# Minibinder swaps against a ParE-like toxin

The binder covers a surface made of the target's N-terminal strand and the helices beside it, where hydrophobic side chains lie among lysines, arginines and a pair of aspartates. The target is a ParE-like toxin domain-containing protein from a bacterial type II toxin-antitoxin system.

Target sequence: MNINFSPRFKRAYKKLPPRIQDDFDKQMKVFMRNPNHPSLKTHKLKGRLQECFVFRLQNGYRVLFDFIASDSVDLLDAGSHDIYKKR

Starting binder, 65 residues: SREVREYYRRRLARMNSAQLAAFLRPAMLIYFGATEDPDSGFTREELEDLKAIINMGFPLFAAAP

In silico complex, binder last:
């Protein structure tokens, strides 16, 4: 699976607490094997983000993403609950 | 370049899970910083190679015990 990092995701990742960056790296291990693995709590969003998906990190953090192609993903944002308010 | 990507493919394939994690975090941070700074000193080809190397690393990390 090929990963694209959006400009917003790149900036968001750099602002994450180090423990959450660690969790992202570990969760990508699970995500690459199976994006729908139960531990990720992956789900499709509704409303203005209706073509996007989210998977969970620790402490209420999450990663916003979209499928670009059958084997490619675009990481769009990362952060706490407020990522939904700013889009 | 194909030569750079093949070199790293072989090197990453020999790494264990801890080595891959230790490689991937700095690689992402370098890549993210370089793509946001036009004066970073990285060429477009070098940035594309670094992205490709990161994309090789995560599947190998996922497969590592």
């Amino acid at each position: 699976m090929n990963i694209n990092f959006s400009p917003r995701f790149k900036r968001a990742y750099k602002k994450l607490p180090p423990r959450i960056q660690d969790d992202f790296d570990k969760q990508m291990k699970v995500f690459m094997r199976n994006p729908n693995h139960p531990s990720l709590k992956t789900h499709k969003l509704k409303g203005r983000l209706q073509e996007c998906f989210v998977f969970r990190l620790q402490n209420g953090y999450r990663v916003l993403f979209d499928f670009i192609a059958s084997d490619s993903v675009d990481l769009l944002d990362a952060g706490s609950h407020d990522i939904y308010k700013k889009r | 370049s194909r030569e750079v990507r093949e070199y790293y493919r072989r090197r990453l394939a020999r790494m264990n899970s801890a080595q891959l994690a230790a490689f991937l975090r700095p690689a992402m941070l370098i890549y993210f910083g370089a793509t946001e700074d036009p004066d970073s000193g990285f060429t477009r080809e070098e940035l594309e190679d670094l992205k490709a190397i990161i994309n090789m690393g995560f599947p190998l990390f996922a497969a590592a015990p």

The binder meets this surface with its second and third helices and its C-terminal tail. All structures and binding effects here come from computation rather than experiment. Each round swaps binder residues in the baseline, the best design so far.

## Round 1: Phe32Ile and Lys51Glu

Binder Phe32, in helix 2, rests against target Phe5, Phe9, Lys10 and Tyr13, while binder Lys51, in helix 3, hydrogen-bonds to target Asn4. For this variant, we'd expect binding on par with the baseline's, so the starting design stays.

Isoleucine reaches only target Lys10 and Tyr13, and glutamate just grazes the strand. Several polar contacts disappear elsewhere, but binder Tyr31 engages target Lys10, which may compensate.

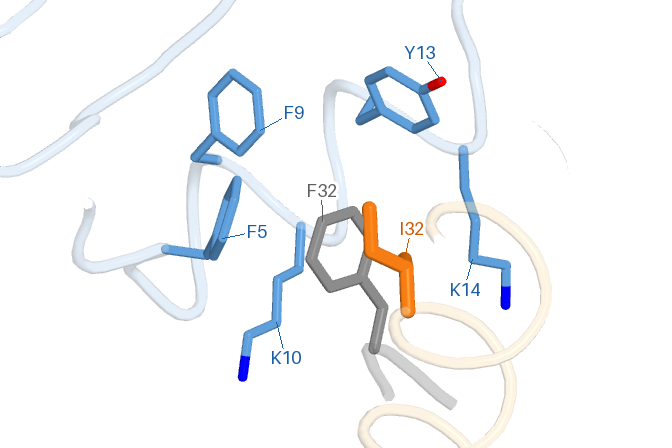
Phe32Ile, with the old side chain gray, the new one orange, and target Phe5, Phe9, Lys10, Tyr13 and Lys14 blue. These views use one predicted model apiece and draw its polar contacts as dashes; the text counts only contacts that most of the models share.

## Round 2: Met28Leu and Phe32Tyr

Binder Met28 lies against target Phe5 and Phe24, a turn from binder Phe32 and its largely aromatic partners. The pair of swaps is expected to weaken binding and is dropped.

No reliable bound structure emerges. A branched leucine or an added hydroxyl may fit this patch poorly.

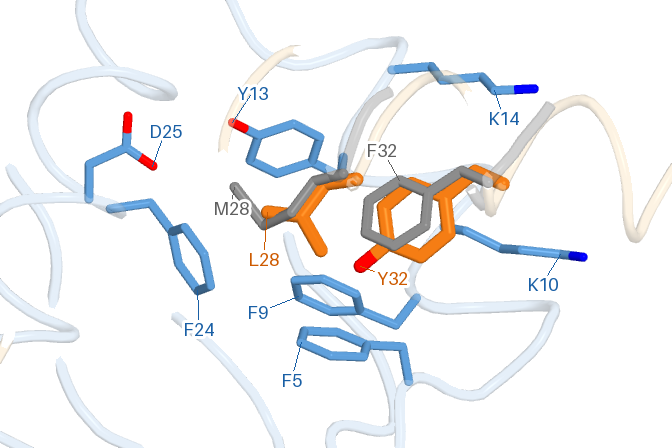
Met28Leu and Phe32Tyr beside target Phe5, Phe9, Tyr13 and Phe24.

## Round 3: Ser17Tyr

Binder Ser17, early in helix 2, hydrogen-bonds to target Lys29. In a word, the prediction for tyrosine is worse, and serine stays.

The variant cannot be placed with confidence, so crowding by the ring is only a guess.

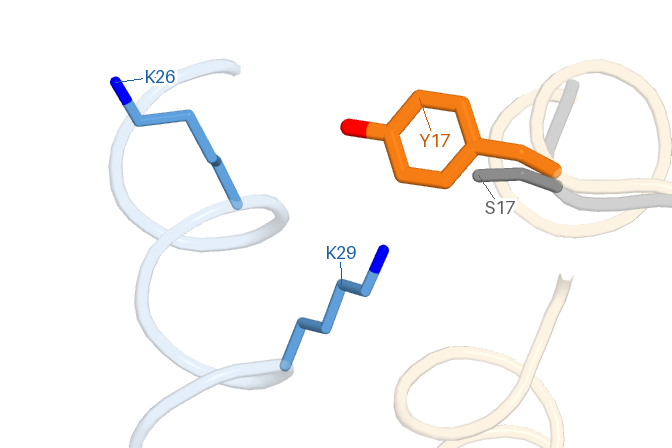
Ser17Tyr near target Lys26 and Lys29.

## Round 4: Thr35Glu

Binder Thr35, late in helix 2, hydrogen-bonds to target Lys10. With glutamate, we'd expect binding much like the baseline's, and the swap is not kept.

Glutamate could pair with lysine, but the modelled arrangement is too uncertain to show whether it does.

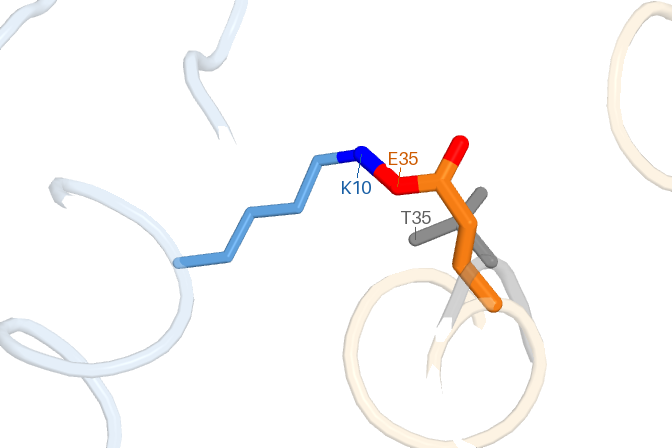
Thr35Glu beside target Lys10.

## Round 5: Ala18Ser and Phe61Tyr

Binder Ala18, in helix 2, has no consistent target contact, and binder Phe61, in helix 3, leans on target Lys29. The swaps are expected to leave binding as is, so the baseline stands.

Serine also finds no steady partner, and tyrosine keeps the lysine contact, probably because either ring can cover its hydrocarbon stem.

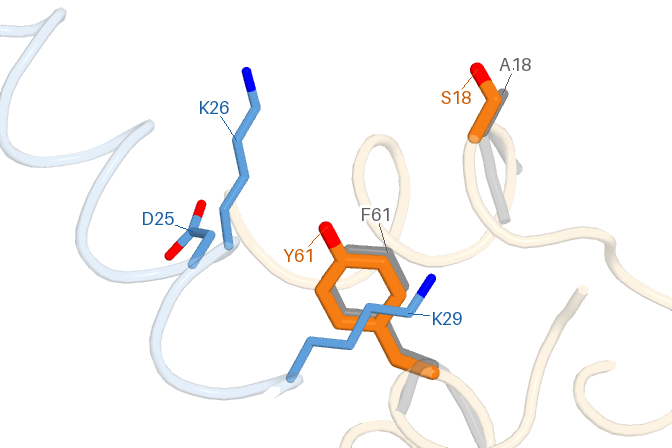
Phe61Tyr and Ala18Ser with target Asp25, Lys26 and Lys29.

## Round 6: Pro59Asn

Binder Pro59 sits within helix 3, against target Met32. In short, predicted binding with asparagine is far better, and this variant becomes the baseline.

Asparagine hydrogen-bonds to the backbone of target Met1, and binder Ala64 gains a backbone hydrogen bond to target Arg33. Proline lacks the amide hydrogen that helices rely on, so replacing it may also steady helix 3.

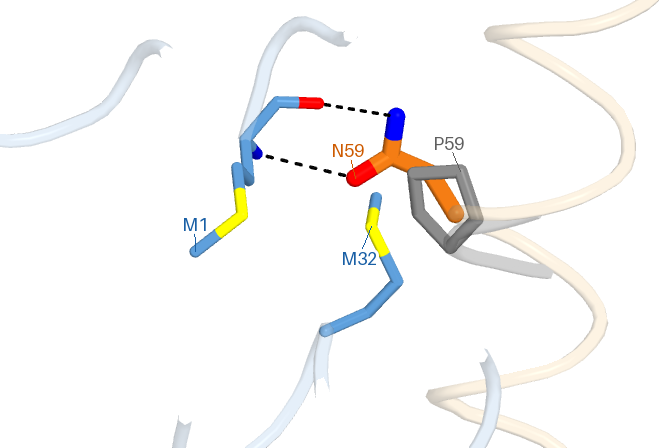
Pro59Asn with target Met1 and Met32.

## Round 7: Gly33Tyr and Ala62Gln

Binder Gly33, in helix 2, hardly reaches target Lys14. Binder Ala62, in helix 3, touches target Met32 and makes a backbone hydrogen bond to target Arg33. For this variant, we'd expect far weaker binding, and it is discarded.

Tyrosine gains no real contact. Glutamine still meets the methionine, but binder positions 62 and 64 both lose their bonds to target Arg33, suggesting that added bulk displaces the binder's end.

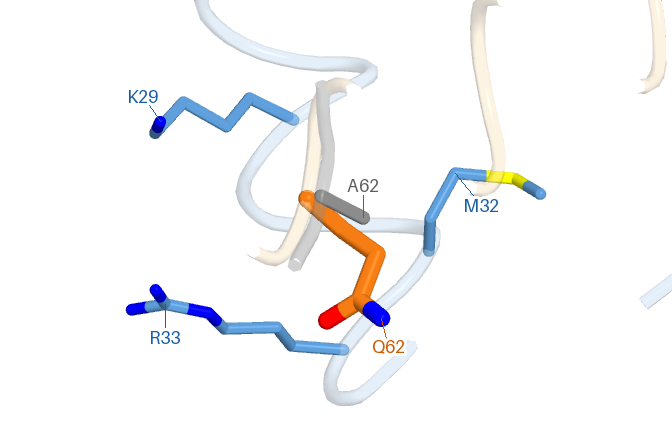
Ala62Gln beside target Lys29, Met32 and Arg33.

## Round 8: Leu29Tyr and Pro65Gln

Binder Leu29, in helix 2, rests on target Tyr13, and the binder's last residue, Pro65, makes a backbone hydrogen bond to target Lys29. The swaps are expected to weaken binding sharply, and neither is kept.

Tyrosine adds a hydrogen bond to target Gln21, but position 65 loses its bond and binder Ala64 releases target Arg33. A loosened tail may outweigh the gain, though either swap could be responsible.

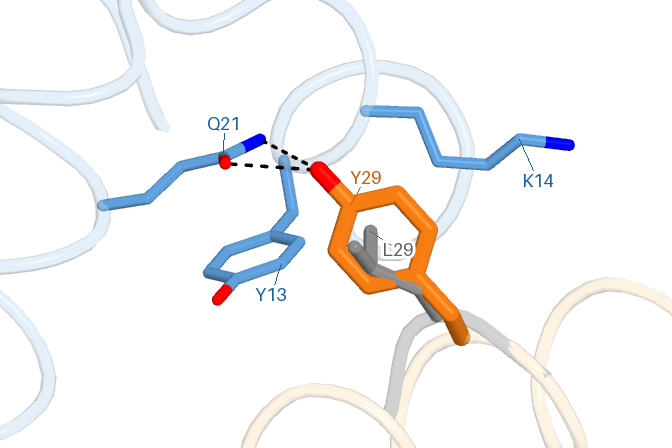
Leu29Tyr with target Tyr13, Lys14 and Gln21.

## Round 9: Ile54Met and Phe61Lys

In the binder's helix 3, Ile54 contacts target Phe5 and Phe61 covers target Lys29. Put in a word, the predicted result is worse, so the baseline holds.

Methionine keeps the phenylalanine contact, while the new lysine scarcely meets the target and binder Ser17 loses its hydrogen bond. Trading a ring for a positive charge beside target Lys29 is a plausible cause, although it is not tested alone.

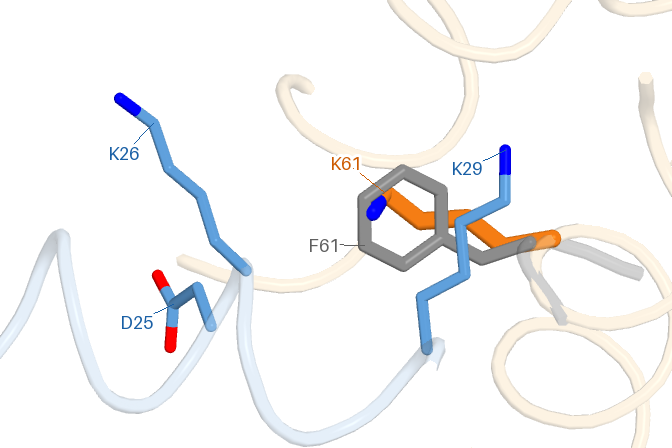
Phe61Lys near target Asp25, Lys26 and Lys29.

## Round 10: Asn55Lys

Binder Asn55, in helix 3, lies against target Ile3 and hydrogen-bonds to its backbone. With lysine, we'd expect binding far weaker than the baseline's, and asparagine stays.

There is no trustworthy model of this complex. An amide can both donate and accept hydrogen bonds along a strand edge, a role the longer, charged lysine probably cannot fill.

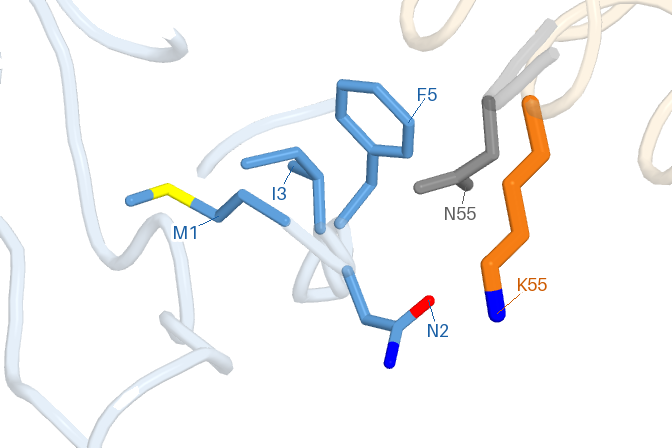
Asn55Lys beside target Met1, Asn2, Ile3 and Phe5.

## Round 11: Asn55Arg and Ala62Gly

Binder Asn55 holds target Ile3, while binder Ala62 meets target Met32 and Arg33. These swaps are expected to weaken binding greatly and are set aside.

The binder's placement is again uncertain. Arginine may share lysine's mismatch with the strand, and glycine may fray the helix end.

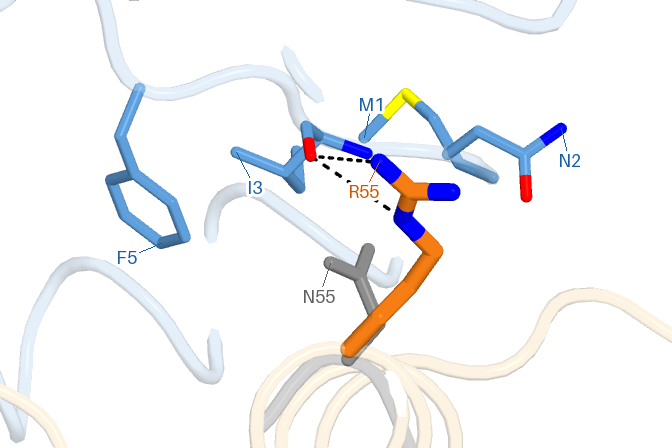
Asn55Arg beside target Met1, Asn2, Ile3 and Phe5.

## Round 12: Lys51His and Phe58Leu

Binder Lys51 hydrogen-bonds to target Asn4, and binder Phe58, in helix 3, nestles among target Ile3, Met28 and Met32. The one-word prediction is better, and both swaps join the baseline.

Histidine bonds to the backbone of target Ile3 and lies against target Phe5, while leucine keeps target Ile3 and Met32. Binder Asn55 also regains its hydrogen bond to target Asn2. A closer fit along the strand may explain the pair's gain.

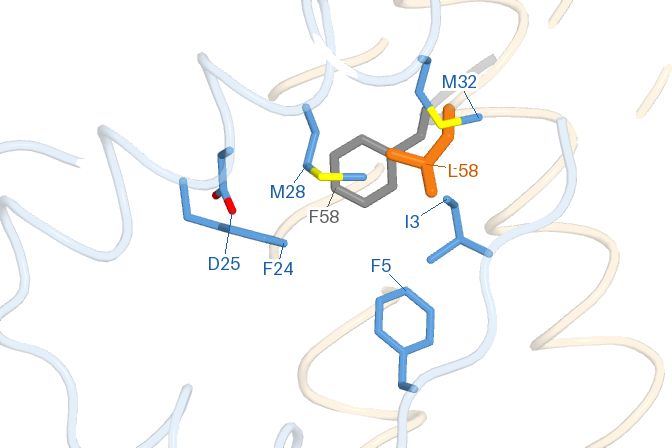
Phe58Leu among target Ile3, Phe5, Met28 and Met32.

## Round 13: Ala64Ser

Binder Ala64, in the tail, makes backbone hydrogen bonds to target Lys29 and Arg33. For the serine variant, we'd expect binding level with the baseline's, so alanine stays.

Serine keeps both bonds and adds a side-chain bond to the lysine, perhaps worth little where water competes for it.

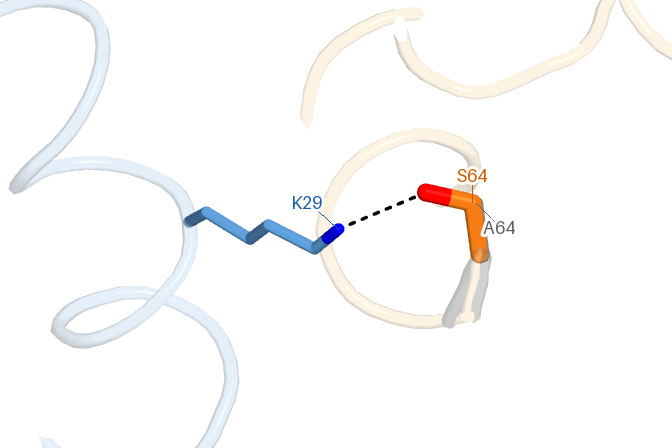
Ala64Ser near target Lys29.

## Round 14: Ala64Asp

The same binder alanine, bonded to target Lys29 and Arg33, now becomes aspartate. This is expected to leave binding about unchanged and is not carried forward.

The backbone bonds persist and no salt bridge forms, suggesting that this position works mainly through its main chain.

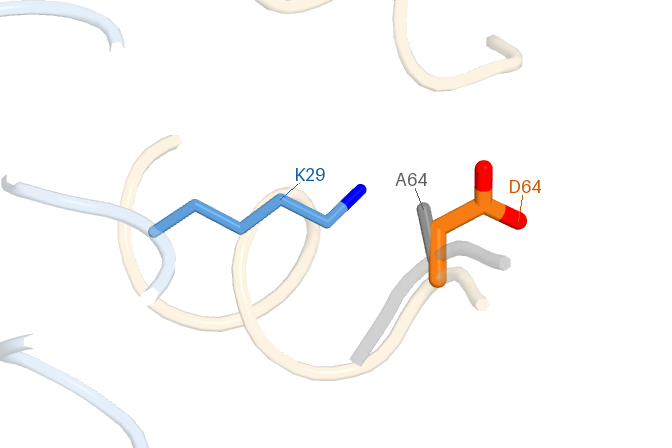
Ala64Asp near target Lys29.

## Round 15: Asn55Thr

Binder Asn55 now hydrogen-bonds to both target Asn2 and the backbone of target Ile3. Summed up, the prediction for threonine is far worse, and the baseline remains.

Threonine only brushes the target's first residues, and binder Leu58 shifts from target Ile3 toward target Met28. The short, branched side chain apparently cannot reproduce the amide's bonds.

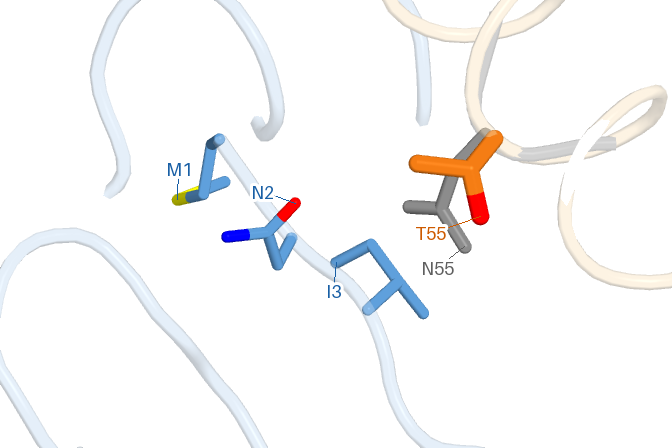
Asn55Thr with target Met1, Asn2 and Ile3.

## Round 16: Gly33Asp and Glu46Gln

Binder Gly33 only skims target Lys14, and binder Glu46, in helix 3, has no lasting target contact. For this variant, we'd expect stronger binding than the baseline's, and both swaps are kept.

Aspartate forms a salt bridge with target Lys14, and binder Glu36 settles against target Lys10. Glutamine finds no partner, so the salt bridge is the likelier cause, though the swaps are not separated.

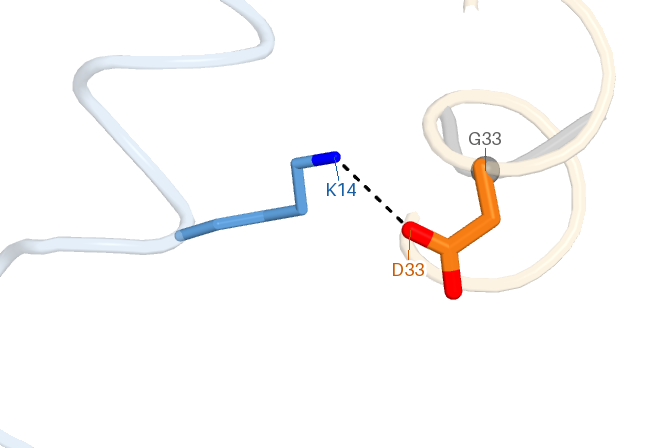
Gly33Asp beside target Lys14.

## Round 17: Ser17Gln and Ala62Tyr

Binder Ser17 hydrogen-bonds to target Lys29, and binder Ala62 meets target Met32 and Arg33. The swaps are expected to weaken binding substantially and are dropped.

Glutamine loses the hydrogen bond. Tyrosine spreads over target Lys29, Val30, Met32 and Arg33 but gives up the backbone bond, and distant contacts lapse too. The larger side chains may push the binder out of position.

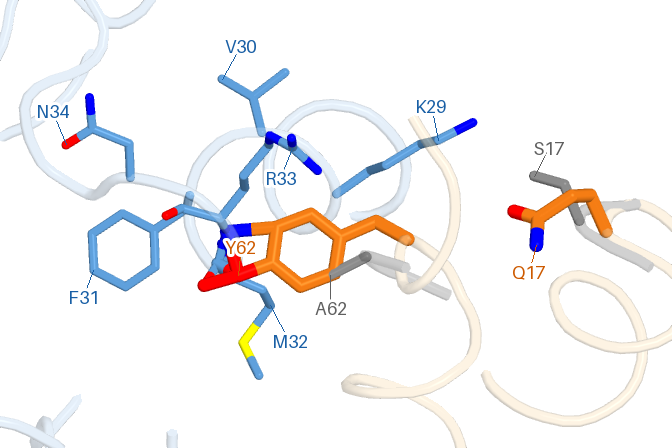
Ala62Tyr and Ser17Gln with target Lys29, Val30, Met32 and Arg33.

## The final design

The best design carries Gly33Asp, Glu46Gln, Lys51His, Phe58Leu and Pro59Asn. It is predicted to bind far better than the start, with a confidently modelled interface.

Final sequence: SREVREYYRRRLARMNSAQLAAFLRPAMLIYFDATEDPDSGFTREQLEDLHAIINMGLNLFAAAP

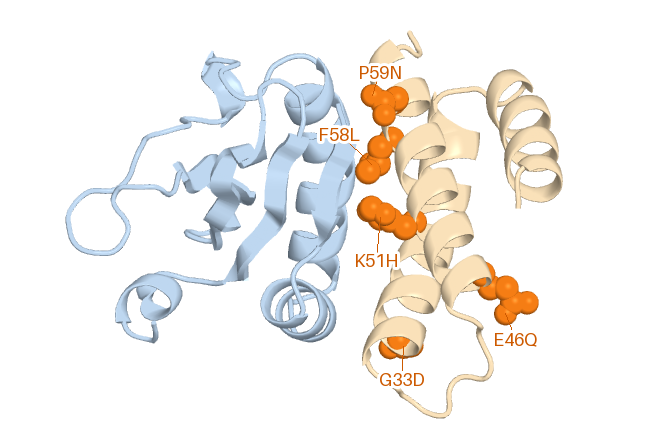
The final complex, with the target pale blue, the binder pale orange and side chains that differ from the start as orange spheres.

## What this target wants

Along the target's N-terminus, the predictions favor side chains that hydrogen-bond to its backbone: binder His51, Asn55 and Asn59. Single swaps give the clearest support to asparagine at 55 and to asparagine over proline at 59.

Hydrophobic binder residues Met28, Leu29, Phe32, Ile54 and Leu58 cover target Ile3, Phe5, Phe9, Tyr13 and Met32. Around them, the models favor complementary charges: binder Asp33 and Glu36 pair with target Lys14 and Arg11, and binder Arg25, never varied, pairs with target Asp22 and Asp25.

Near target Lys29 and Arg33, the predictions favor a binder with a small serine at 17, an aromatic ring at 61 and alanine at 62, while position 64 accepts alanine, serine or aspartate. They argue against lysine or threonine at 55, proline at 59 and tyrosine at 17. On the less direct evidence of paired swaps, they also disfavor arginine at 55, lysine at 61 and bulk at 62.